Mutating a nanobody against a Rhizobium DUF6894 protein

The target was a DUF6894 domain-containing protein from Rhizobium.

Target sequence: MPRFYFNILSEAGSLDDWEGTELADLDAARIEAVHDARALMSSAVLLGYDIASRSVEIRNETGDILLVLPFSEAVKRVG

Starting nanobody, numbered sequentially rather than by an antibody scheme: QVQLVESGGGMVQPGGSLRLSCAASGFTFSDYYMSWVRRAPGKGPEWVSTINKSGEHTSYADSVKGRFTISRDNAKNTLYLQMNSLKPEDTALYYCAREESTRIPGLFDHWGQGTQVTVSS

In silico complex, binder last:
Amino acid sequence: MPRFYFNILSEAGSLDDWEGTELADLDAARIEAVHDARALMSSAVLLGYDIASRSVEIRNETGDILLVLPFSEAVKRVG
Amino acid sequence: QVQLVESGGGMVQPGGSLRLSCAASGFTFSDYYMSWVRRAPGKGPEWVSTINKSGEHTSYADSVKGRFTISRDNAKNTLYLQMNSLKPEDTALYYCAREESTRIPGLFDHWGQGTQVTVSS
């Protein structure tokens, strides 16, 4: 199975994922990236701050950027 | 039971150096990625640096690259931040933070009370 790396991009820089995760394909990696963004936003909200301006950057083993998912796209605004 | 205690803060002139320490207890320190996070007056928390379990891999915020060095001593259960060429903009309360897991970078589950660093002439 291919290995994907999920780096967190912010104004401060890139917080890197050094281990990566083996997943079936990019569609599976996108689902994991949505989960990561939601977990990080949930934690930040409980601490009283908004990190919707960050992104998850998905790379392959050779370092190619496959997808950049803004945190704002991981949730829907309702209400 | 999990405790993280930061120390080594103080007042220093611009261009000076400080070394922060974080004493860890209540968990197997070598099993966790560790980070430094700072909070300046009037600003939200800012990630500074992260180090993996062995200390082989490190990452830094753009604003501190080349000036700050994160390190760890797993035998002493201690995390360090060497801060050189300090600037007034580095003035902040510095927290030692434990990552919840290695899968989601920047997801912290514990941190200490912080140690104050003040850089002023």

Every structure and outcome described here was a computational prediction, and none was measured in an experiment.

The first step changed two residues in the binder's CDR2 loop, Asn52 to Leu and His57 to Trp. Both originally rested against the target's Trp18. Following these mutations, predicted binding was reduced, and the starting design stayed in place. Both new side chains still met Trp18, and Trp57 also reached target Asp16, but the binder's Thr50 and Ser59 lost their packing against the target. The added bulk may have crowded this patch, though neither mutation could be blamed individually.

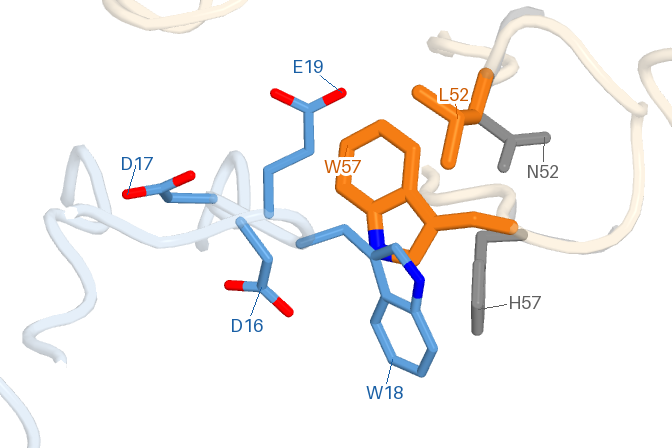
Asn52 to Leu and His57 to Trp, with old side chains in gray, new ones in orange, and target Asp16, Asp17, Trp18 and Glu19 in blue. Throughout, dashed lines are the polar contacts of just the one model drawn; a bond that most other predictions lack is treated as absent in the text.

The next step paired Thr58 to Asn with Ser59 to Thr. Thr58 had only grazed target Trp18, while Ser59 lay against it. The modelled result was a loss in binding relative to the start. Both positions kept their contacts, but the binder's Pro105 came away from target Asp16. The local contacts offered no clear explanation.

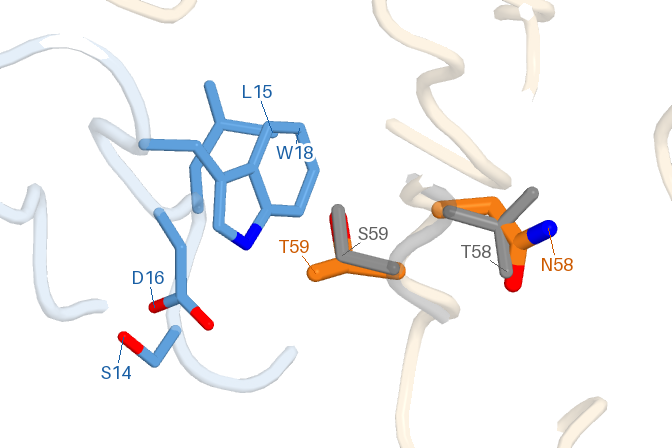
Thr58 to Asn and Ser59 to Thr, beside target Ser14, Leu15, Asp16 and Trp18.

Lys53 to Asp reversed the charge of a CDR2 residue that had no stable contact with the target. This variant showed essentially no change in predicted affinity and was not kept. Asp53 sat near the target's Glu19, also negative, but any repulsion seemed to cost little.

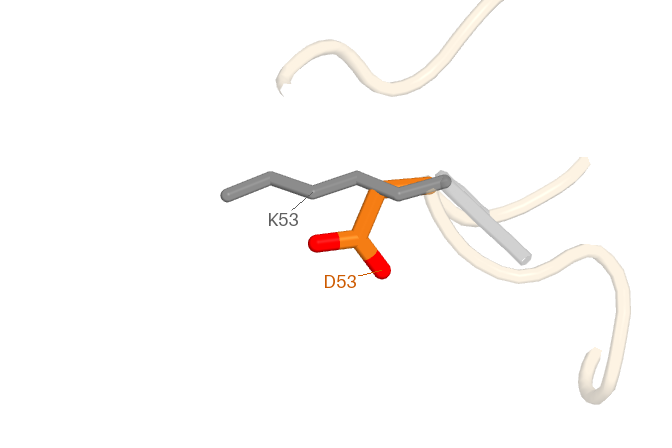
Lys53 to Asp, with no target residue close enough to be drawn.

In CDR3, Ile104 to Leu reshaped a side chain that nestled against target Asp36 and Leu40. The mutation left the binder's predicted hold looser. Leu104 met the same partners, but the binder's Pro105 lost target Ile8 and Asp16, and its Leu107 lost target Ala39. Moving the side chain's branch point probably disturbed how the surrounding loop was seated, even though size and hydrophobicity were conserved.

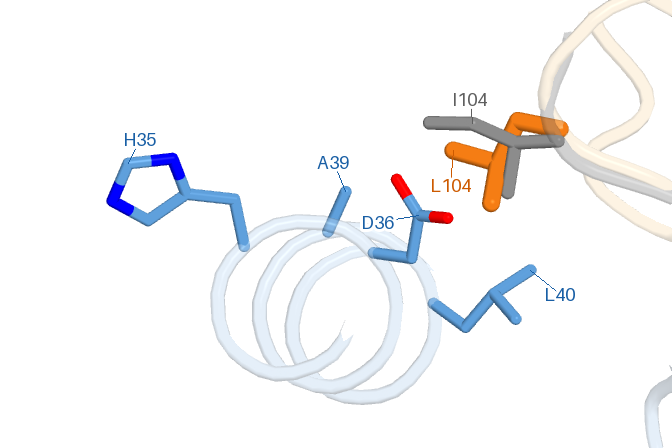
Ile104 to Leu, with target His35, Asp36, Ala39 and Leu40.

His57 to Gly removed a ring that leaned on target Trp18. This binder was predicted to be weaker than the best design so far. Gly57 hardly reached Trp18, and the binder's Thr50 and Ser59 lost their packing there too. New polar contacts appeared, including a salt bridge from binder Lys53 to target Glu19, but they apparently could not make up for uncovering the large aromatic side chain.

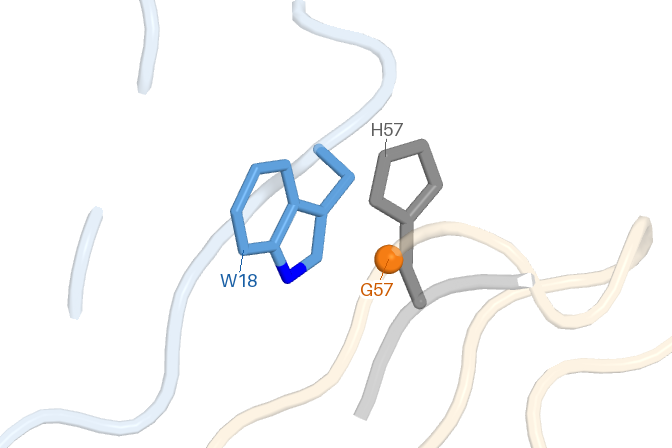
His57 to Gly, next to target Trp18.

Thr50 to Ser took a methyl group from a CDR2 residue that touched target Leu15 and Trp18. In this variant, the modelled interaction was preserved, and the design kept its threonine. Ser50 only brushed those residues, suggesting that close packing from this position contributed little.

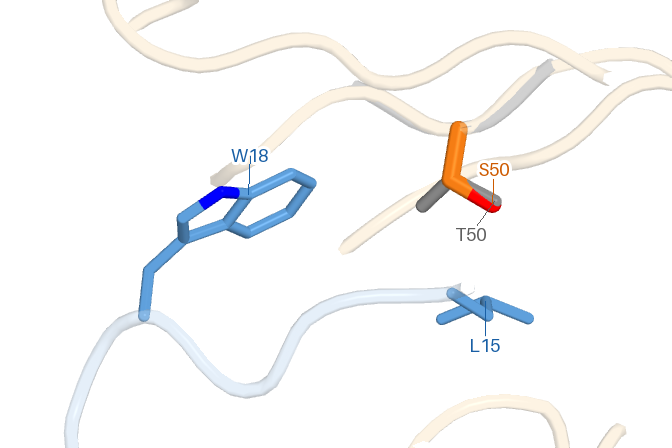
Thr50 to Ser, with target Leu15 and Trp18.

Phe108 to Tyr added a hydroxyl to a CDR3 ring in glancing contact with target Ser43. Following this mutation, predicted binding was enhanced, and the variant became the best design so far. Tyr108 lightly touched target Leu15 as well as Ser43, while the binder's Thr50 lost its packing against Leu15. A more polar ring may have suited this spot, but the contacts did not account for the gain.

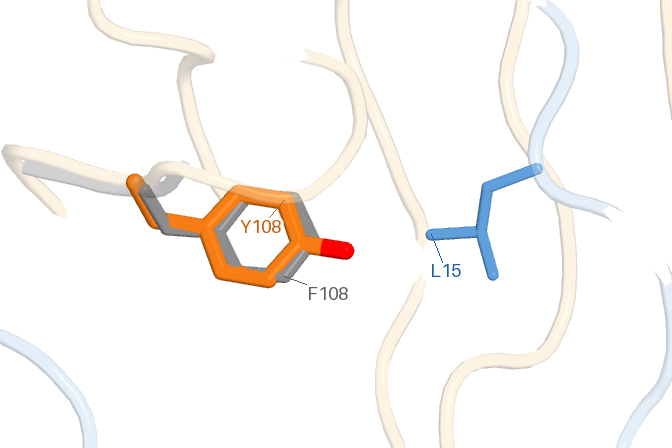
Phe108 to Tyr, near target Leu15.

With Tyr108 in place, Thr102 to Arg replaced a CDR3 residue that lay against target Glu19 and hydrogen-bonded to it. The computed result was a loss in binding relative to the best design so far. Arg102 found no lasting partner, and the binder's Pro105 slipped off target Ile8 and Asp16. Arginine can pair with glutamate, but in this sequence it seemed to give up a hydrogen bond for nothing in return.

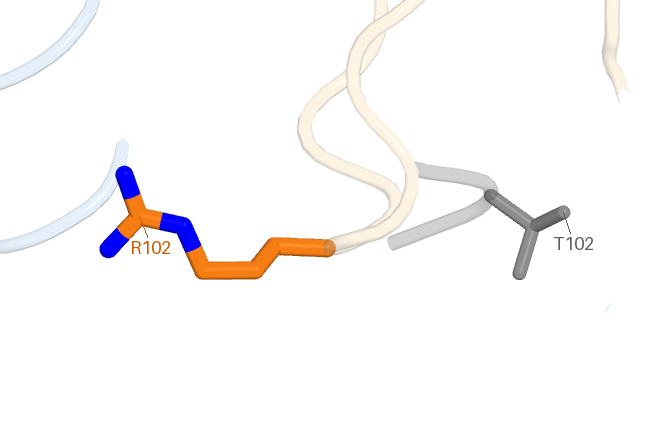
Thr102 to Arg, with the old binder laid onto the new pose and no target residue close enough to be drawn.

Thr50 to Val swapped a hydroxyl for a methyl on a side chain still resting against target Trp18. Predicted affinity was about the same, and the mutation was set aside. Val50 kept the Trp18 contact, as its similar shape would suggest. Elsewhere the binder gained packing at target Ala12 and lost some at Trp18 and Glu19, changes that may have balanced out.

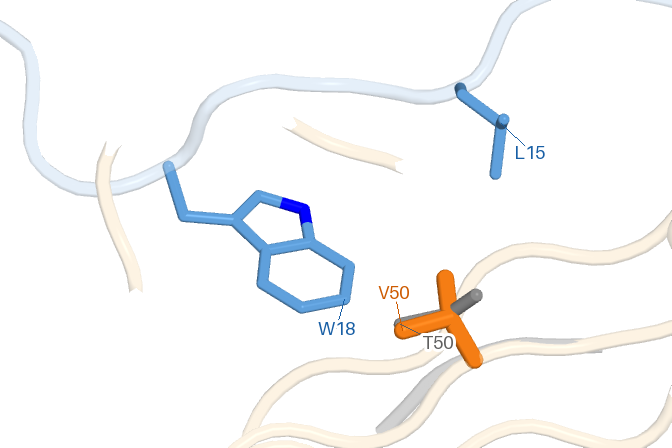
Thr50 to Val, with target Leu15 and Trp18.

Ser54 to Asp put a negative charge at a CDR2 position with no consistent target contact. It left the predicted hold tighter, and Asp54 was carried forward alongside Tyr108. The aspartate made no consistent contact either, so the interface did not explain the improvement. An effect on the loop's shape was one possibility.

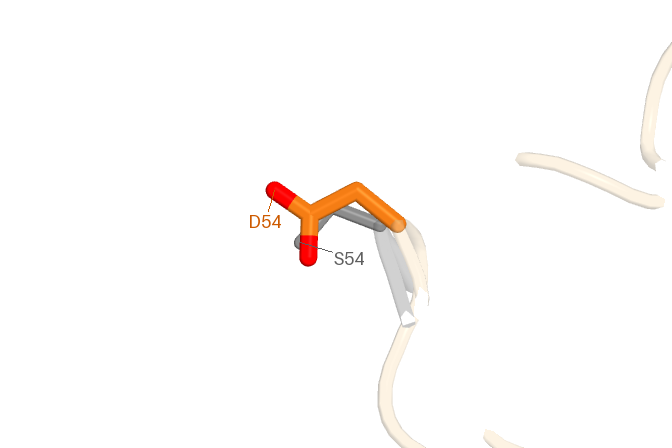
Ser54 to Asp, with no target residue near enough to show.

Thr58 to Tyr enlarged a residue that skimmed target Trp18. The resulting binder was predicted to be comparable to the best design so far and was not adopted. Tyr58 still only skimmed Trp18, while the binder's Thr102 lost its packing against target Glu19. The ring apparently found no useful new surface.

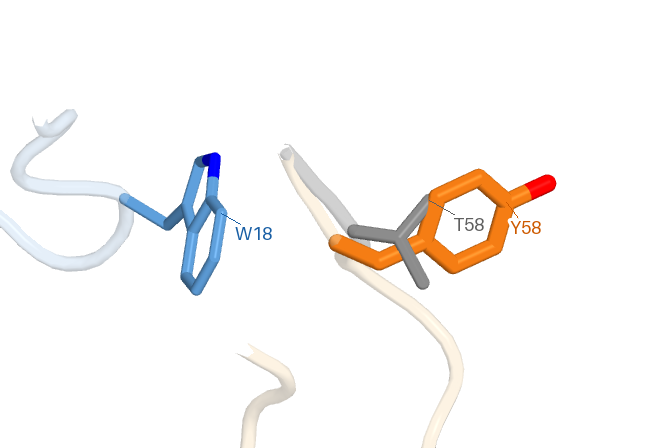
Thr58 to Tyr, beside target Trp18.

The next step combined Lys53 to Asp with Thr102 to Arg. Lys53 had no regular partner on the target, whereas Thr102 touched and hydrogen-bonded to target Glu19. In this double variant, the predicted interaction was strengthened, and both mutations joined the best design so far. Arg102 now lay along Glu19 and formed a salt bridge with it, the binder's Arg103 gained packing against target Glu32, and Asp53 made no stable contact.

Neither mutation had helped alone, but those steps preceded Asp54, so the background had changed too. Perhaps the more acidic CDR2 helped orient Arg102, or removing Lys53 took away a competitor for Glu19. The gain could not be assigned to either mutation by itself.

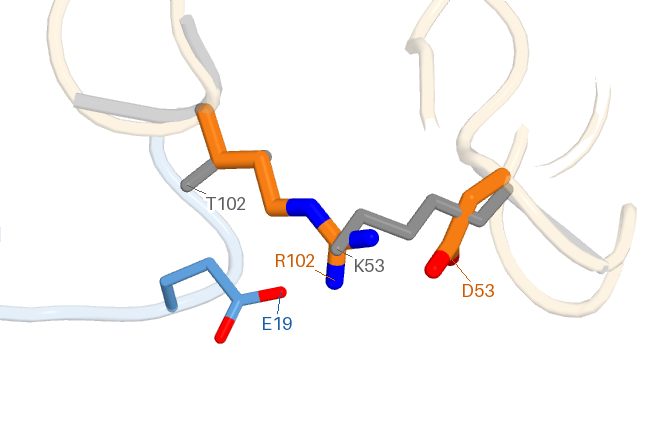
Lys53 to Asp and Thr102 to Arg, with target Glu19.

Arg103 to Tyr replaced a CDR3 residue that pressed against target Glu32 and formed salt bridges with both Glu32 and Asp36. Following this mutation, computed binding was reduced. Tyr103 touched target Glu19 instead, and the salt bridges were gone. A neutral ring was probably a poor substitute for a positive charge facing this acidic stretch of helix.

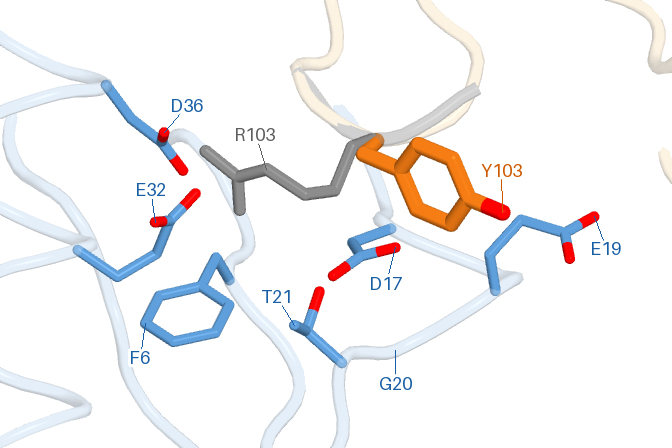
Arg103 to Tyr, among target residues including Glu19, Glu32 and Asp36.

His57 to Phe exchanged the ring lying against target Trp18 for a less polar one. Predicted binding was on a par with the best design so far, which kept His57. Phe57 maintained the Trp18 contact, suggesting that histidine's ring nitrogens were dispensable. Elsewhere, binder Arg39 met target Tyr49, and binder Arg103 lost its packing against target Glu32.

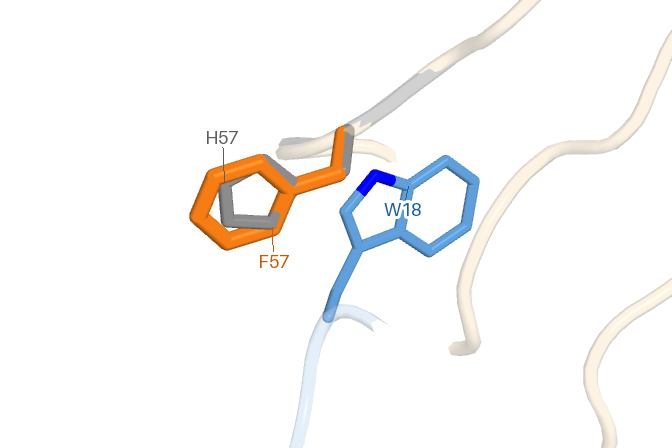
His57 to Phe, next to target Trp18.

His57 to Lys replaced the same ring beside target Trp18 with a flexible, positively charged chain. The variant showed no real change in predicted affinity and was not kept. Lys57 also lay against Trp18, where its hydrocarbon stretch could plausibly stand in for a ring.

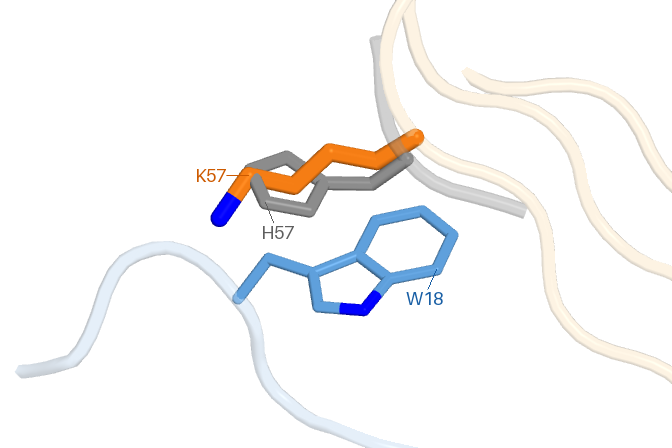
His57 to Lys, next to target Trp18.

His57 to Arg offered target Trp18 a flat, charged group in place of its histidine neighbor. This left the modelled hold as it was, and His57 again stayed. Arg57 preserved the contact. With Phe, Lys and Arg tolerated but Gly costly, the position seemed to need a side chain covering Trp18 more than any particular chemistry.

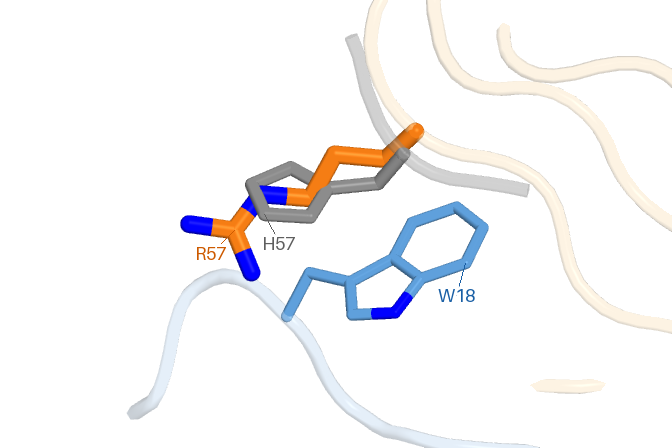
His57 to Arg, next to target Trp18.

Pro105 to Asp changed a CDR3 residue tucked against target Ile8, Leu15, Asp16 and Asp17. This binder was predicted to be far weaker than the best design so far. Asp105 retained packing only with Leu15 and brought its negative charge close to Asp17, while binder Arg103 lost its packing against target Glu32. The large drop probably combined lost hydrophobic contact, charge repulsion and the removal of proline's constraint on the loop.

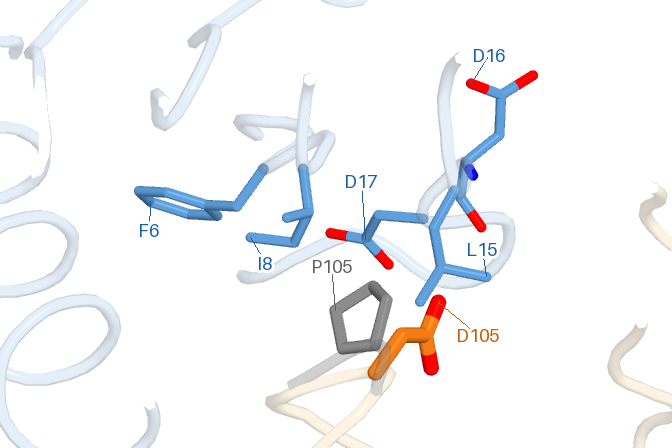
Pro105 to Asp, with target Phe6, Ile8, Leu15, Asp16 and Asp17.

Thr58 to Leu placed a hydrophobic side chain where threonine had only grazed target Trp18. The predicted interaction was preserved, and the mutation was not carried forward. Like Asn and Tyr before it, Leu58 made only marginal contact, suggesting that this position was poorly placed to engage the target.

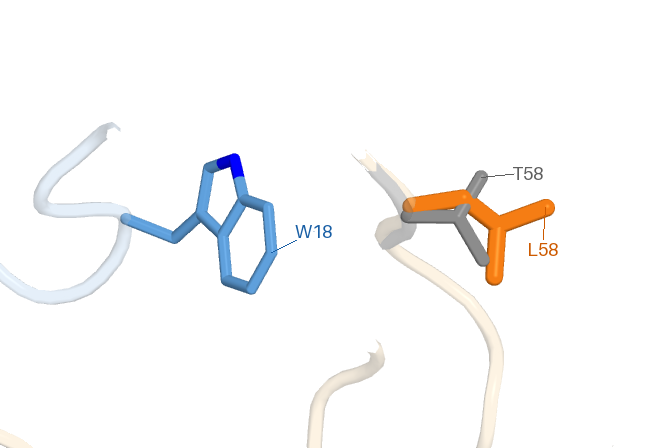
Thr58 to Leu, beside target Trp18.

Arg102 to Pro replaced the side chain that lay along target Glu19 and formed a salt bridge with it. Following this mutation, predicted binding was reduced. Pro102 still touched Glu19 but could not pair with its charge, and binder Arg103 lost its packing against target Glu32. The salt bridge likely mattered in this background, though proline may also have altered the loop's backbone.

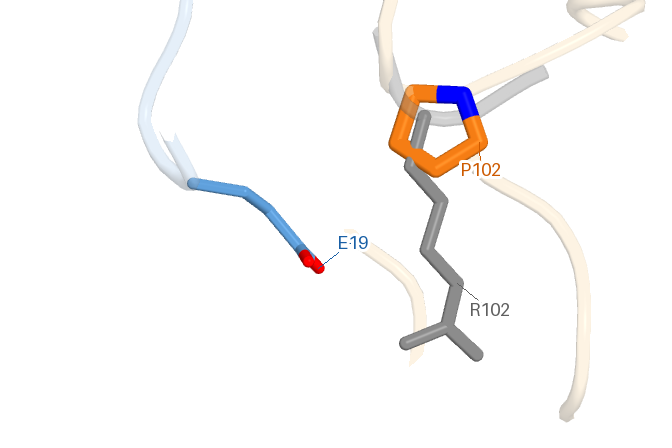
Arg102 to Pro, with target Glu19.

The best design overall carried Lys53 to Asp, Ser54 to Asp, Thr102 to Arg and Phe108 to Tyr. It was predicted to bind far better than the start, with a confidently modelled interface.

Final sequence: QVQLVESGGGMVQPGGSLRLSCAASGFTFSDYYMSWVRRAPGKGPEWVSTINDDGEHTSYADSVKGRFTISRDNAKNTLYLQMNSLKPEDTALYYCAREESRRIPGLYDHWGQGTQVTVSS

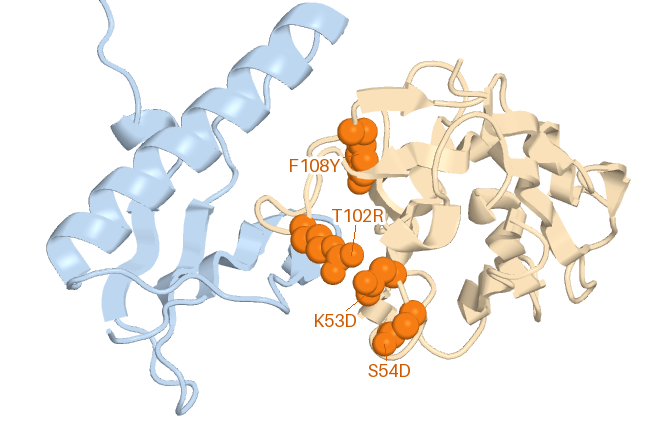
The whole final complex, with the target in pale blue, the binder in pale orange, and side chains that differ from the start as orange spheres.

Against this target, the predictions favored a CDR3 that combined positive charge with closely fitted hydrophobic residues. Binder Arg103 paired with target Glu32 and Asp36. Position 102 did best with a polar partner for target Glu19, and arginine beat threonine there only in the design that also carried Asp53 and Asp54. Binder Ile104 and Leu107 covered the target helix around Leu40, while binder Pro105 fitted against target Ile8 and Leu15 through Asp17. The binder's Tyr108 and Asp54 were also favored, for reasons their contacts did not reveal.

The predictions also favored keeping target Trp18 surrounded by the binder's Tyr33, Thr50, Asn52, His57 and Ser59. Position 57 accepted His, Phe, Lys or Arg, and position 50 accepted Thr, Ser or Val. Framework residues Arg39, Pro45, Trp47, Ala61 and Asp62 extended the interface to target Tyr49 and Ala12 through Leu15, but were never varied.

The change the predictions most disfavored was aspartate in place of the binder's Pro105. They also argued against tyrosine at 103, proline at 102, glycine at 57 and even the conservative leucine at 104, as well as the pairs Leu52 with Trp57 and Asn58 with Thr59.